# Nanobody variants against a PEP-utilising enzyme mobile domain-containing protein

The target was a PEP-utilising enzyme mobile domain-containing protein from unclassified Cyanobacteriota.

Target sequence: MEGSILVMTQLGSTDGVEGPFILVVPYTDAGWAPLLARAKGLIAEVGGRLSHGAIIAREYGIPAVMDVTQATQRLHTGQWVRLDGQTGRVEVLDPPAP

Starting nanobody, numbered sequentially rather than by an antibody scheme: QVQLVETGGGLVQAGGSLRLSCAASGRTSSIASMAWFRQAPGTEREFVALITYDGSTNYADSVKGRFVISRDNDKNMAYLQMNSLKSEDTAIYYCGATLIFTPEYLTDPSDYGYWGQGTQVTVSS

This is the structural model for those sequences.
Amino acid sequence: MEGSILVMTQLGSTDGVEGPFILVVPYTDAGWAPLLARAKGLIAEVGGRLSHGAIIAREYGIPAVMDVTQATQRLHTGQWVRLDGQTGRVEVLDPPAP
Amino acid sequence: QVQLVETGGGLVQAGGSLRLSCAASGRTSSIASMAWFRQAPGTEREFVALITYDGSTNYADSVKGRFVISRDNDKNMAYLQMNSLKSEDTAIYYCGATLIFTPEYLTDPSDYGYWGQGTQVTVSS
Repeated sequence: MEGSILVMTQLGSTDGVEGPFILVVPYTDAGWAPLLARAKGLIAEVGGRLSHGAIIAREYGIPAVMDVTQATQRLHTGQWVRLDGQTGRVEVLDPPAP
Repeated sequence: QVQLVETGGGLVQAGGSLRLSCAASGRTSSIASMAWFRQAPGTEREFVALITYDGSTNYADSVKGRFVISRDNDKNMAYLQMNSLKSEDTAIYYCGATLIFTPEYLTDPSDYGYWGQGTQVTVSS
């Protein structure tokens, strides 16, 4: 699955964010659930298969990749990525042409 | 949009040492892992060593304890220190880079989208 990422290091406003996005966060908890309901994918720095974020992503039917160390430092909002929740991989792609 | 250039290959006696360098240019901030692979005539490209974006390393069993991979993110360089070289280490050594971020170690050549031209290492007995 491919899409544009939104990096958030803490909960905050998503004003001006249009369309579906892949959420990149350091961790997830119950406070992230409303934002995850809008996301088409999840990337987290911490958390395993039984983490809160992985469970919520499974319930929402969206792919998730957990344990991507330094994800919020290495990935940047607006980047185009391929996300594969089955293999646990996030591939940075070229941005789409304007 | 990522370019890789290997240097440091050459002829060395068995038991000797070499240090390979790989210089990355272009969209280097998107590089997740860098790795060294090698290929001898009549064989497939073989994993040697990798270093991830967070500094973790993994080695092929055949080189553990003899080779050391390192990375200088400020200079966009990867290095392979090869010690106690054996004749079976003779190969063309390739630097690879991947834009795939993952918690697993990527040891398959198909996971690497960018390659250098290779540098010959020849170990004489």

Every structure and effect described here was predicted by computation, and none was measured.

Variant 1. Leu99Phe and Phe101His were introduced together in CDR3 of the starting nanobody. Leu99 had a backbone-to-backbone hydrogen bond with target Val92, while Phe101 had one with target Val90 and rested against target Arg74, Leu75 and Val92. Predicted affinity fell sharply, and the starting sequence remained the working design. The variant could not be placed reliably on the target. Histidine is smaller and more polar than phenylalanine and may have suited this largely hydrophobic patch poorly, although the added bulk at position 99 could also have been responsible.

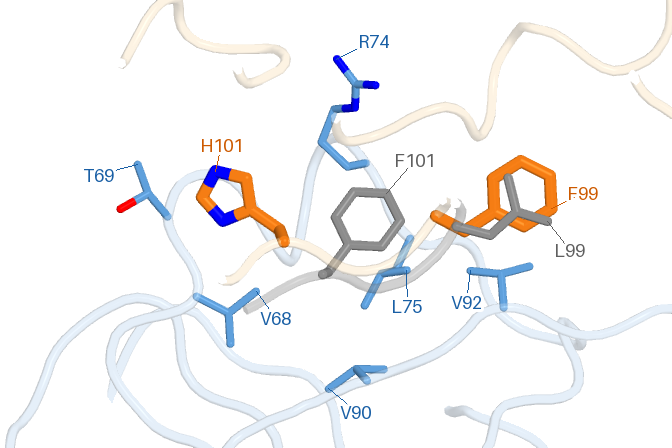
Phe101His and Leu99Phe are laid onto the earlier pose near target Arg74, Leu75, Val90 and Val92, with old side chains in gray, new ones in orange and target residues in blue. The close-ups each come from a single predicted structure, whose polar contacts are dashed; the description keeps to bonds found in a majority of the models.

Variant 2. Ser56Asp in CDR2 was combined with Pro103Lys in CDR3. Ser56 had no consistent contact with the target, and Pro103 lay against target Asp67. The pair was computed to be favorable and was carried into the working design. Lys103 kept the packing against Asp67 and added a salt bridge to it and a hydrogen bond to its backbone, whereas Asp56 made no lasting contact. Elsewhere, binder Ser29 and Tyr53 gained hydrogen bonds to target His76 and Arg74, respectively, while binder Thr102 lost its bond to target Gly88 and binder Asp111 its salt bridge to target Arg89. A positive charge beside Asp67 was the likeliest source of the gain, but neither mutation was tested alone.

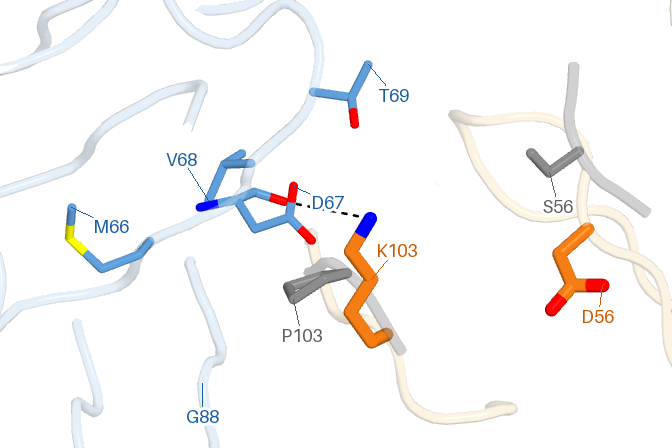
Pro103Lys and Ser56Asp are shown with target Met66, Asp67, Val68, Thr69 and Gly88.

Variant 3. Ser30Thr added a methyl group to a CDR1 residue that was hydrogen bonded to target Gln79 in the working design. Predicted affinity was essentially unchanged, and Ser30 was kept. Thr30 leaned on target Val92 instead of bonding to Gln79. Binder Tyr53 gained packing against target Arg74, and binder Arg71 no longer sat near that like charge. The exchange of a polar contact for nonpolar ones appeared to be roughly even.

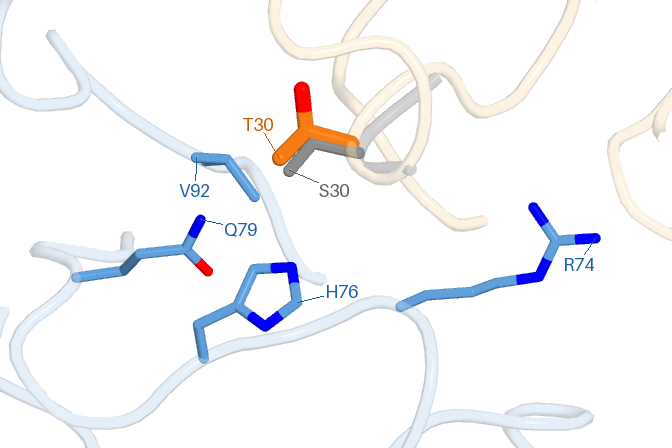
Ser30Thr is shown with target Arg74, His76, Gln79 and Val92.

Variant 4. Two conservative CDR3 mutations, Thr98Ser and Asp111Glu, replaced residues that had no stable target contact in the working design. Predicted affinity rose, and both were retained. Glu111 formed a salt bridge with target Arg89, while Ser98 stayed out of contact. Binder Tyr53 packed against target Arg74, the like-charge approach of binder Arg71 to Arg74 disappeared, and binder Ile31 lost its backbone hydrogen bond to the same residue. The additional methylene of glutamate plausibly made Arg89 easier to reach, although a contribution from Ser98 could not be excluded.

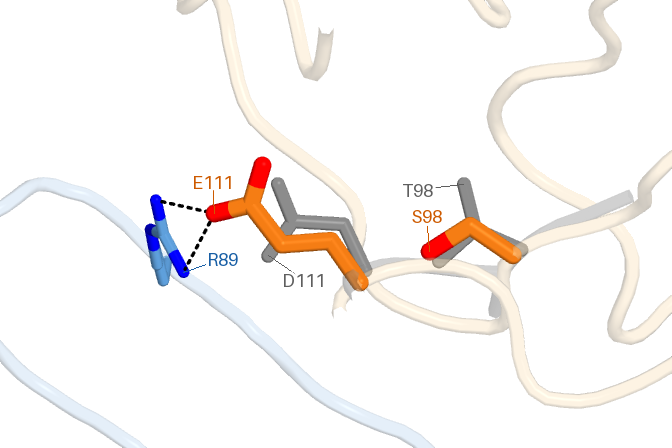
Asp111Glu and Thr98Ser are shown with target Arg89.

Variant 5. Lys103Pro and Glu111Asp restored the starting residues at two CDR3 positions. Lys103 had engaged target Asp67 through packing, a salt bridge and a hydrogen bond, and Glu111 had paired with target Arg89. The double reversion was computed to be strongly unfavorable and was discarded. Pro103 lay against Arg89 and left Asp67 behind. Asp111 still bridged to Arg89, but binder Glu104 no longer did. Binder Thr102 gained contacts with target Arg89 and Val90, while binder Ser29 lost its bond to target His76 and binder Tyr53 its packing on target Thr69. Because the charge pair at position 111 survived, loss of the lysine and the accompanying rearrangement seemed the more probable cause.

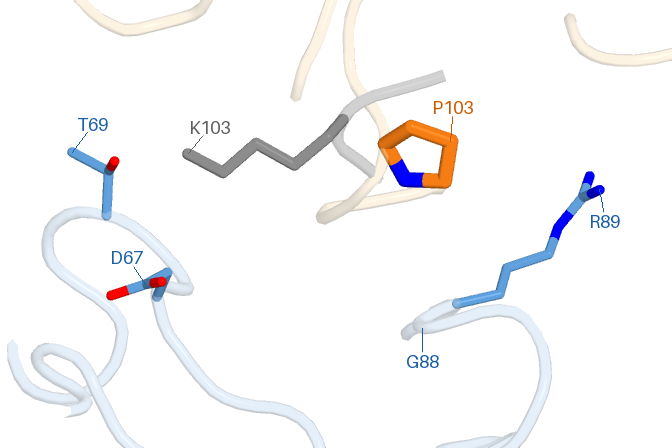
Lys103Pro is shown with target Asp67, Thr69, Gly88 and Arg89.

Variant 6. Tyr53Lys altered a CDR2 residue that packed against target Thr69 and Arg74 and made a backbone hydrogen bond to Arg74. This single mutation produced a large fall in predicted affinity, so Tyr53 stayed. Lys53 only grazed Arg74. A flexible lysine probably could not replace the broad packing surface of the aromatic ring, and its positive charge would be poorly placed beside an arginine.

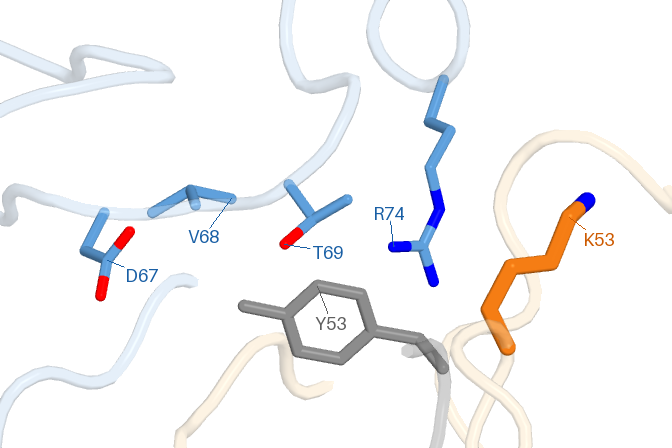
Tyr53Lys is shown with target Asp67, Val68, Thr69 and Arg74.

Variant 7. Leu99Met was made in CDR3, where the leucine packed against target Val92 and shared a backbone hydrogen bond with it. The mutation was computed to be neutral, and the working design kept leucine. Met99 preserved both interactions, and binder Tyr53 gained a hydrogen bond to the backbone of target Thr69. The position evidently tolerated another aliphatic side chain of similar size, consistent with a role that rested partly on the main chain.

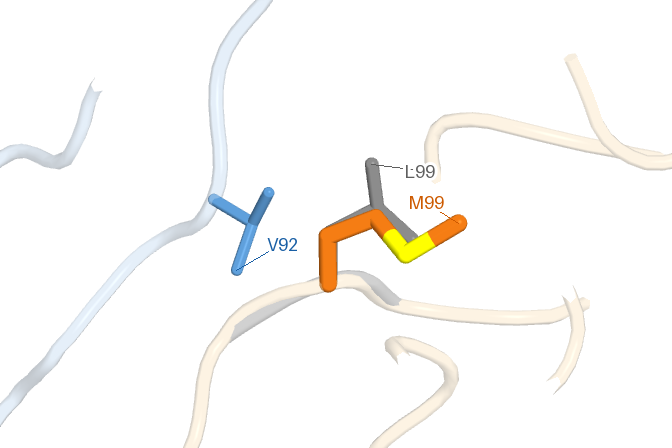
Leu99Met is shown with target Val92.

Variant 8. Tyr53Ser in CDR2 was paired with Lys103Leu in CDR3. The tyrosine had covered target Thr69 and Arg74, and the lysine had been salt bridged and hydrogen bonded to target Asp67. Predicted affinity fell steeply, and neither mutation was kept. Ser53 hydrogen bonded to Arg74 without the ring's packing, and Leu103 touched Asp67 without any polar interaction. Binder Asp54 gained packing on target Gln70 and Arg74, and binder Thr102 bonded to target Gly88, while the link from binder Ser29 to target His76 was lost. Removal of the ring and removal of the charge could each have contributed, in line with variants 5 and 6.

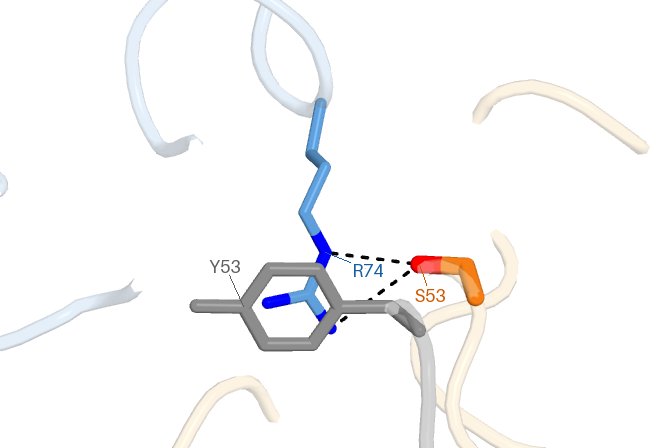
Tyr53Ser is shown beside target Arg74, with the earlier binder laid onto the new pose.

Variant 9. Ile100Leu and Phe101Met changed adjacent hydrophobic residues in CDR3. Ile100 lay against target Arg89 and Glu91, and Phe101 contacted target Arg74, Leu75, Val90 and Val92. The combination was computed to be unfavorable, leaving the working design as it was. Leu100 retained the same partners. Met101 kept the backbone hydrogen bond to Val90 and most of the packing, but no longer reached Val92. The slimmer methionine may have filled this patch less completely than the ring, though the change in branching at position 100 was not assessed separately.

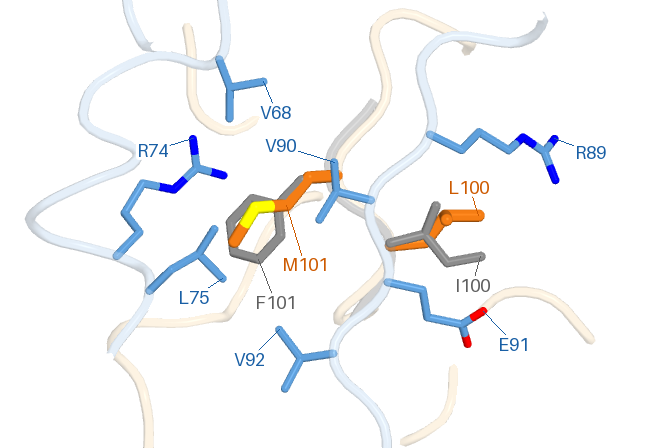
Phe101Met and Ile100Leu are shown with target Arg74, Leu75 and Arg89 through Val92.

Variant 10. Asp54Leu in CDR2 accompanied Ile100Trp in CDR3. Asp54 had only marginal contact with target Thr69, whereas Ile100 packed against target Arg89 and Glu91. A large fall in predicted affinity followed, and the variant was dropped. No reliable binding arrangement emerged, so its contacts could not be interpreted. Tryptophan may have been too bulky to lie over the target strand while the neighboring binder residues kept their backbone bonds, but the loss of a polar residue at position 54 was another possible cause.

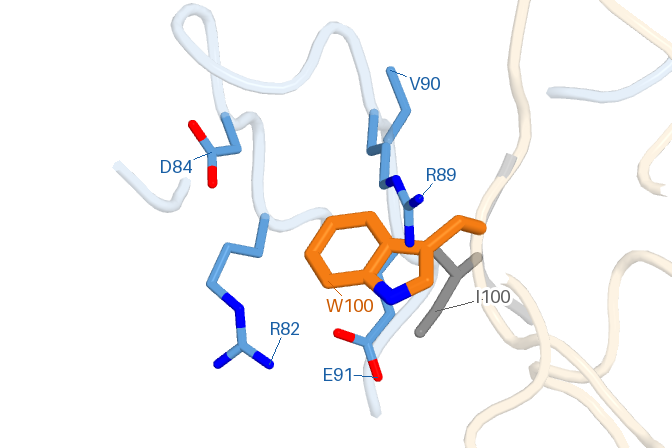
Ile100Trp is shown with target Arg82, Asp84, Arg89, Val90 and Glu91.

Variant 11. Gly113Ala added a methyl group near the end of CDR3, at a residue with no persistent target contact. The mutation was computed to be favorable and entered the working design. Ala113 also made no steady contact, so the interface did not explain the result. Alanine permits fewer backbone conformations than glycine and might have steadied the loop, but this remained conjecture.

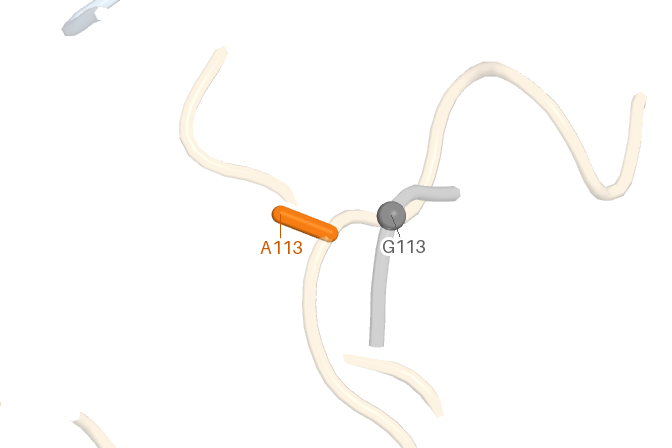
Gly113Ala is shown with no target residue close enough to be drawn.

Variant 12. Phe101Glu replaced the CDR3 ring that now contacted target Val68, Arg74, Leu75, Val90 and Val92, with its backbone bonded to Val90. Predicted affinity fell heavily, and Phe101 was retained. The variant had no well-defined position on the target. Although Arg74 offered a possible charge partner, the rest of the patch was nonpolar, and burying a carboxylate there would probably be costly. This isolated mutation supported the importance of Phe101 suggested by variants 1 and 9.

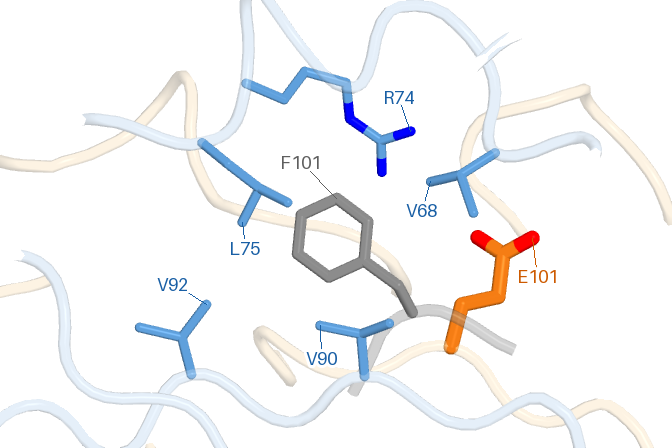
Phe101Glu is laid onto the earlier pose with target Val68, Arg74, Leu75, Val90 and Val92.

Variant 13. Ser30Asn in CDR1 was combined with Lys103Arg in CDR3. Ser30 was hydrogen bonded to target Gln79 and the backbone of target Arg74, and Lys103 had its salt bridge and hydrogen bond to target Asp67. The pair was computed to be unfavorable and was not adopted. Both replacements kept those interactions, and Asn30 added packing against target Val92. However, binder Tyr53 lost a hydrogen bond to target Gln70, and binder Phe101 lost packing against target Val68 and Val90. One or both of the larger side chains may have shifted the binder enough to loosen contacts elsewhere.

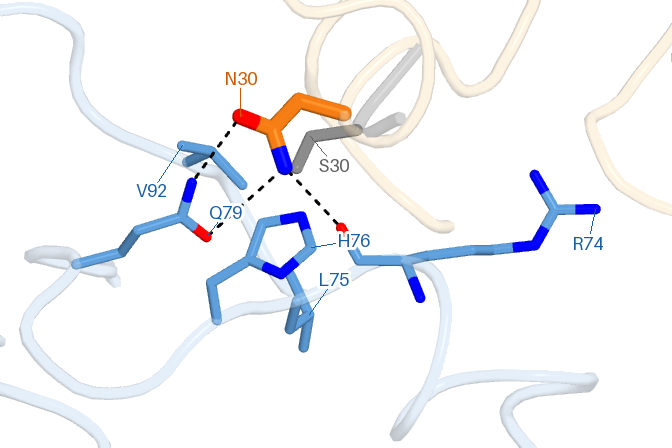
Ser30Asn is shown with target Arg74, Leu75, His76, Gln79 and Val92.

Variant 14. Leu99Arg and Thr102Gly were introduced in CDR3. Leu99 had its packing and backbone bond with target Val92, while Thr102 merely brushed target Thr87, Gly88 and Arg89. Predicted affinity fell by a wide margin, and the working design was unchanged. Arg99 kept the backbone bond and formed a salt bridge with target Glu91, but gave up the packing on Val92. Gly102 made only faint contacts. Binder Asp54 and Lys103 gained some packing, whereas binder Ser29 and Ser30 lost their hydrogen bonds to the target. The new charge pair apparently could not offset these losses, and glycine may also have made the loop too flexible.

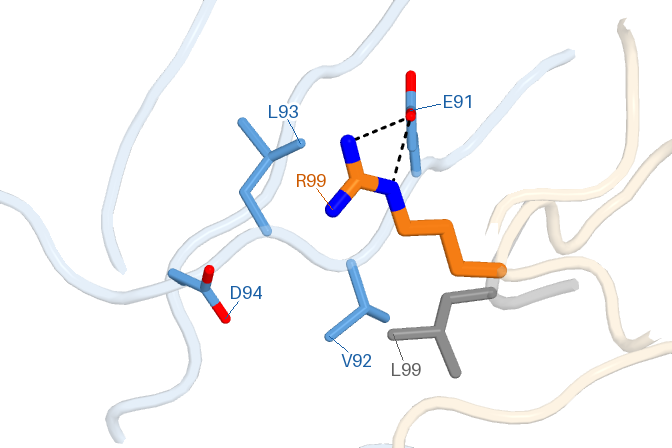
Leu99Arg is shown with target Glu91, Val92, Leu93 and Asp94.

Variant 15. Ser29Arg placed a long, charged side chain in CDR1, where the serine packed against and hydrogen bonded to target His76. The change was computed to be unfavorable, and serine was kept. Arg29 made only glancing contact with target Gln73, Arg74 and His76. Binder Tyr53 gained a backbone bond to Arg74 but lost its bond to target Gln70, binder Ser30 lost its bond to Arg74, and binder Phe101 lost packing on target Val68. Arginine was probably unable to reproduce the short-range interaction of the serine hydroxyl with His76.

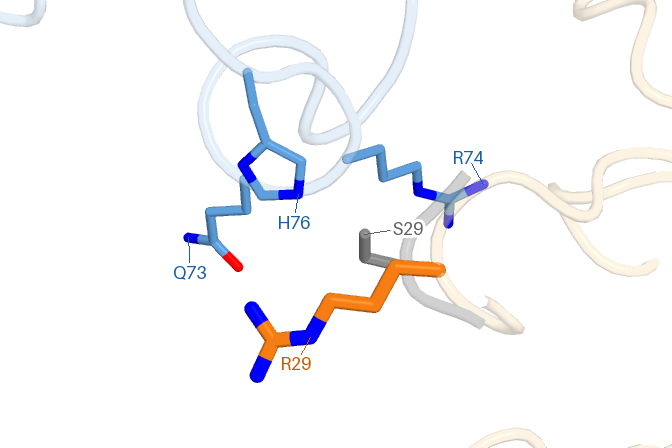
Ser29Arg is shown with target Gln73, Arg74 and His76.

Variant 16. Ser29Gly removed the same CDR1 side chain that contacted target His76. The fall in predicted affinity was large, and the mutation was not retained. Gly29 scarcely reached target Arg74 and did not engage His76. Binder Ser30, Tyr53 and Asp54 lost hydrogen bonds to target Arg74, Gln70 and Thr69, respectively, despite new packing by binder Ser30, Thr102 and Lys103. Since both a larger and a smaller residue were unfavorable, the serine's specific bond to His76 probably mattered, and the flexibility of glycine may have added to the penalty.

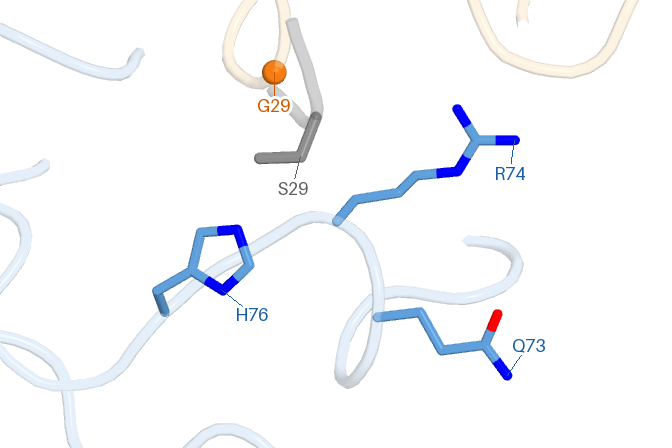
Ser29Gly is shown with target Gln73, Arg74 and His76.

The best design overall was variant 11, which carried Ser56Asp, Thr98Ser, Pro103Lys, Asp111Glu and Gly113Ala. Its predicted affinity was far higher than that of the starting nanobody, and its interface was modelled with confidence.

Final sequence: QVQLVETGGGLVQAGGSLRLSCAASGRTSSIASMAWFRQAPGTEREFVALITYDGDTNYADSVKGRFVISRDNDKNMAYLQMNSLKSEDTAIYYCGASLIFTKEYLTDPSEYAYWGQGTQVTVSS

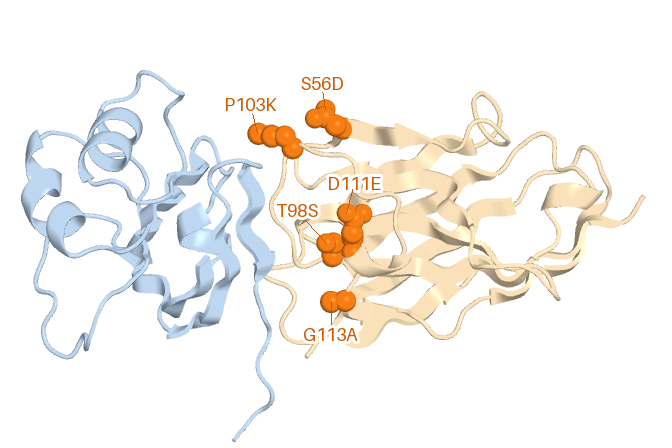
The whole final complex is shown with the target in pale blue, the binder in pale orange and the side chains that differ from the start as orange spheres.

The predictions favored a binder whose CDR3 paired its backbone with the target strand at Val90 and Val92. This segment did best with phenylalanine at binder position 101, covering target Val68, Arg74, Leu75, Val90 and Val92, with leucine or methionine at 99 and isoleucine at 100. Complementary charges flanked it, with binder Lys103 facing target Asp67 and binder Glu104 and Glu111 facing target Arg89. Outside CDR3, the predictions favored tyrosine at binder position 53 against target Thr69, Gln70 and Arg74, serine at 29 for target His76, and serine or threonine at 30. Alanine was preferred to glycine at binder position 113 without touching the target.

The clearest changes to avoid, each tested alone, were glutamate at binder position 101, lysine at 53, and glycine or arginine at 29. Paired mutations also argued, less conclusively, against large aromatic residues at 99 or 100, arginine at 99, glycine at 102 and loss of the positive charge at 103. An added salt bridge or packing contact did not raise predicted affinity when the packing of binder Phe101 or the CDR1 hydrogen bonds were eroded along with it.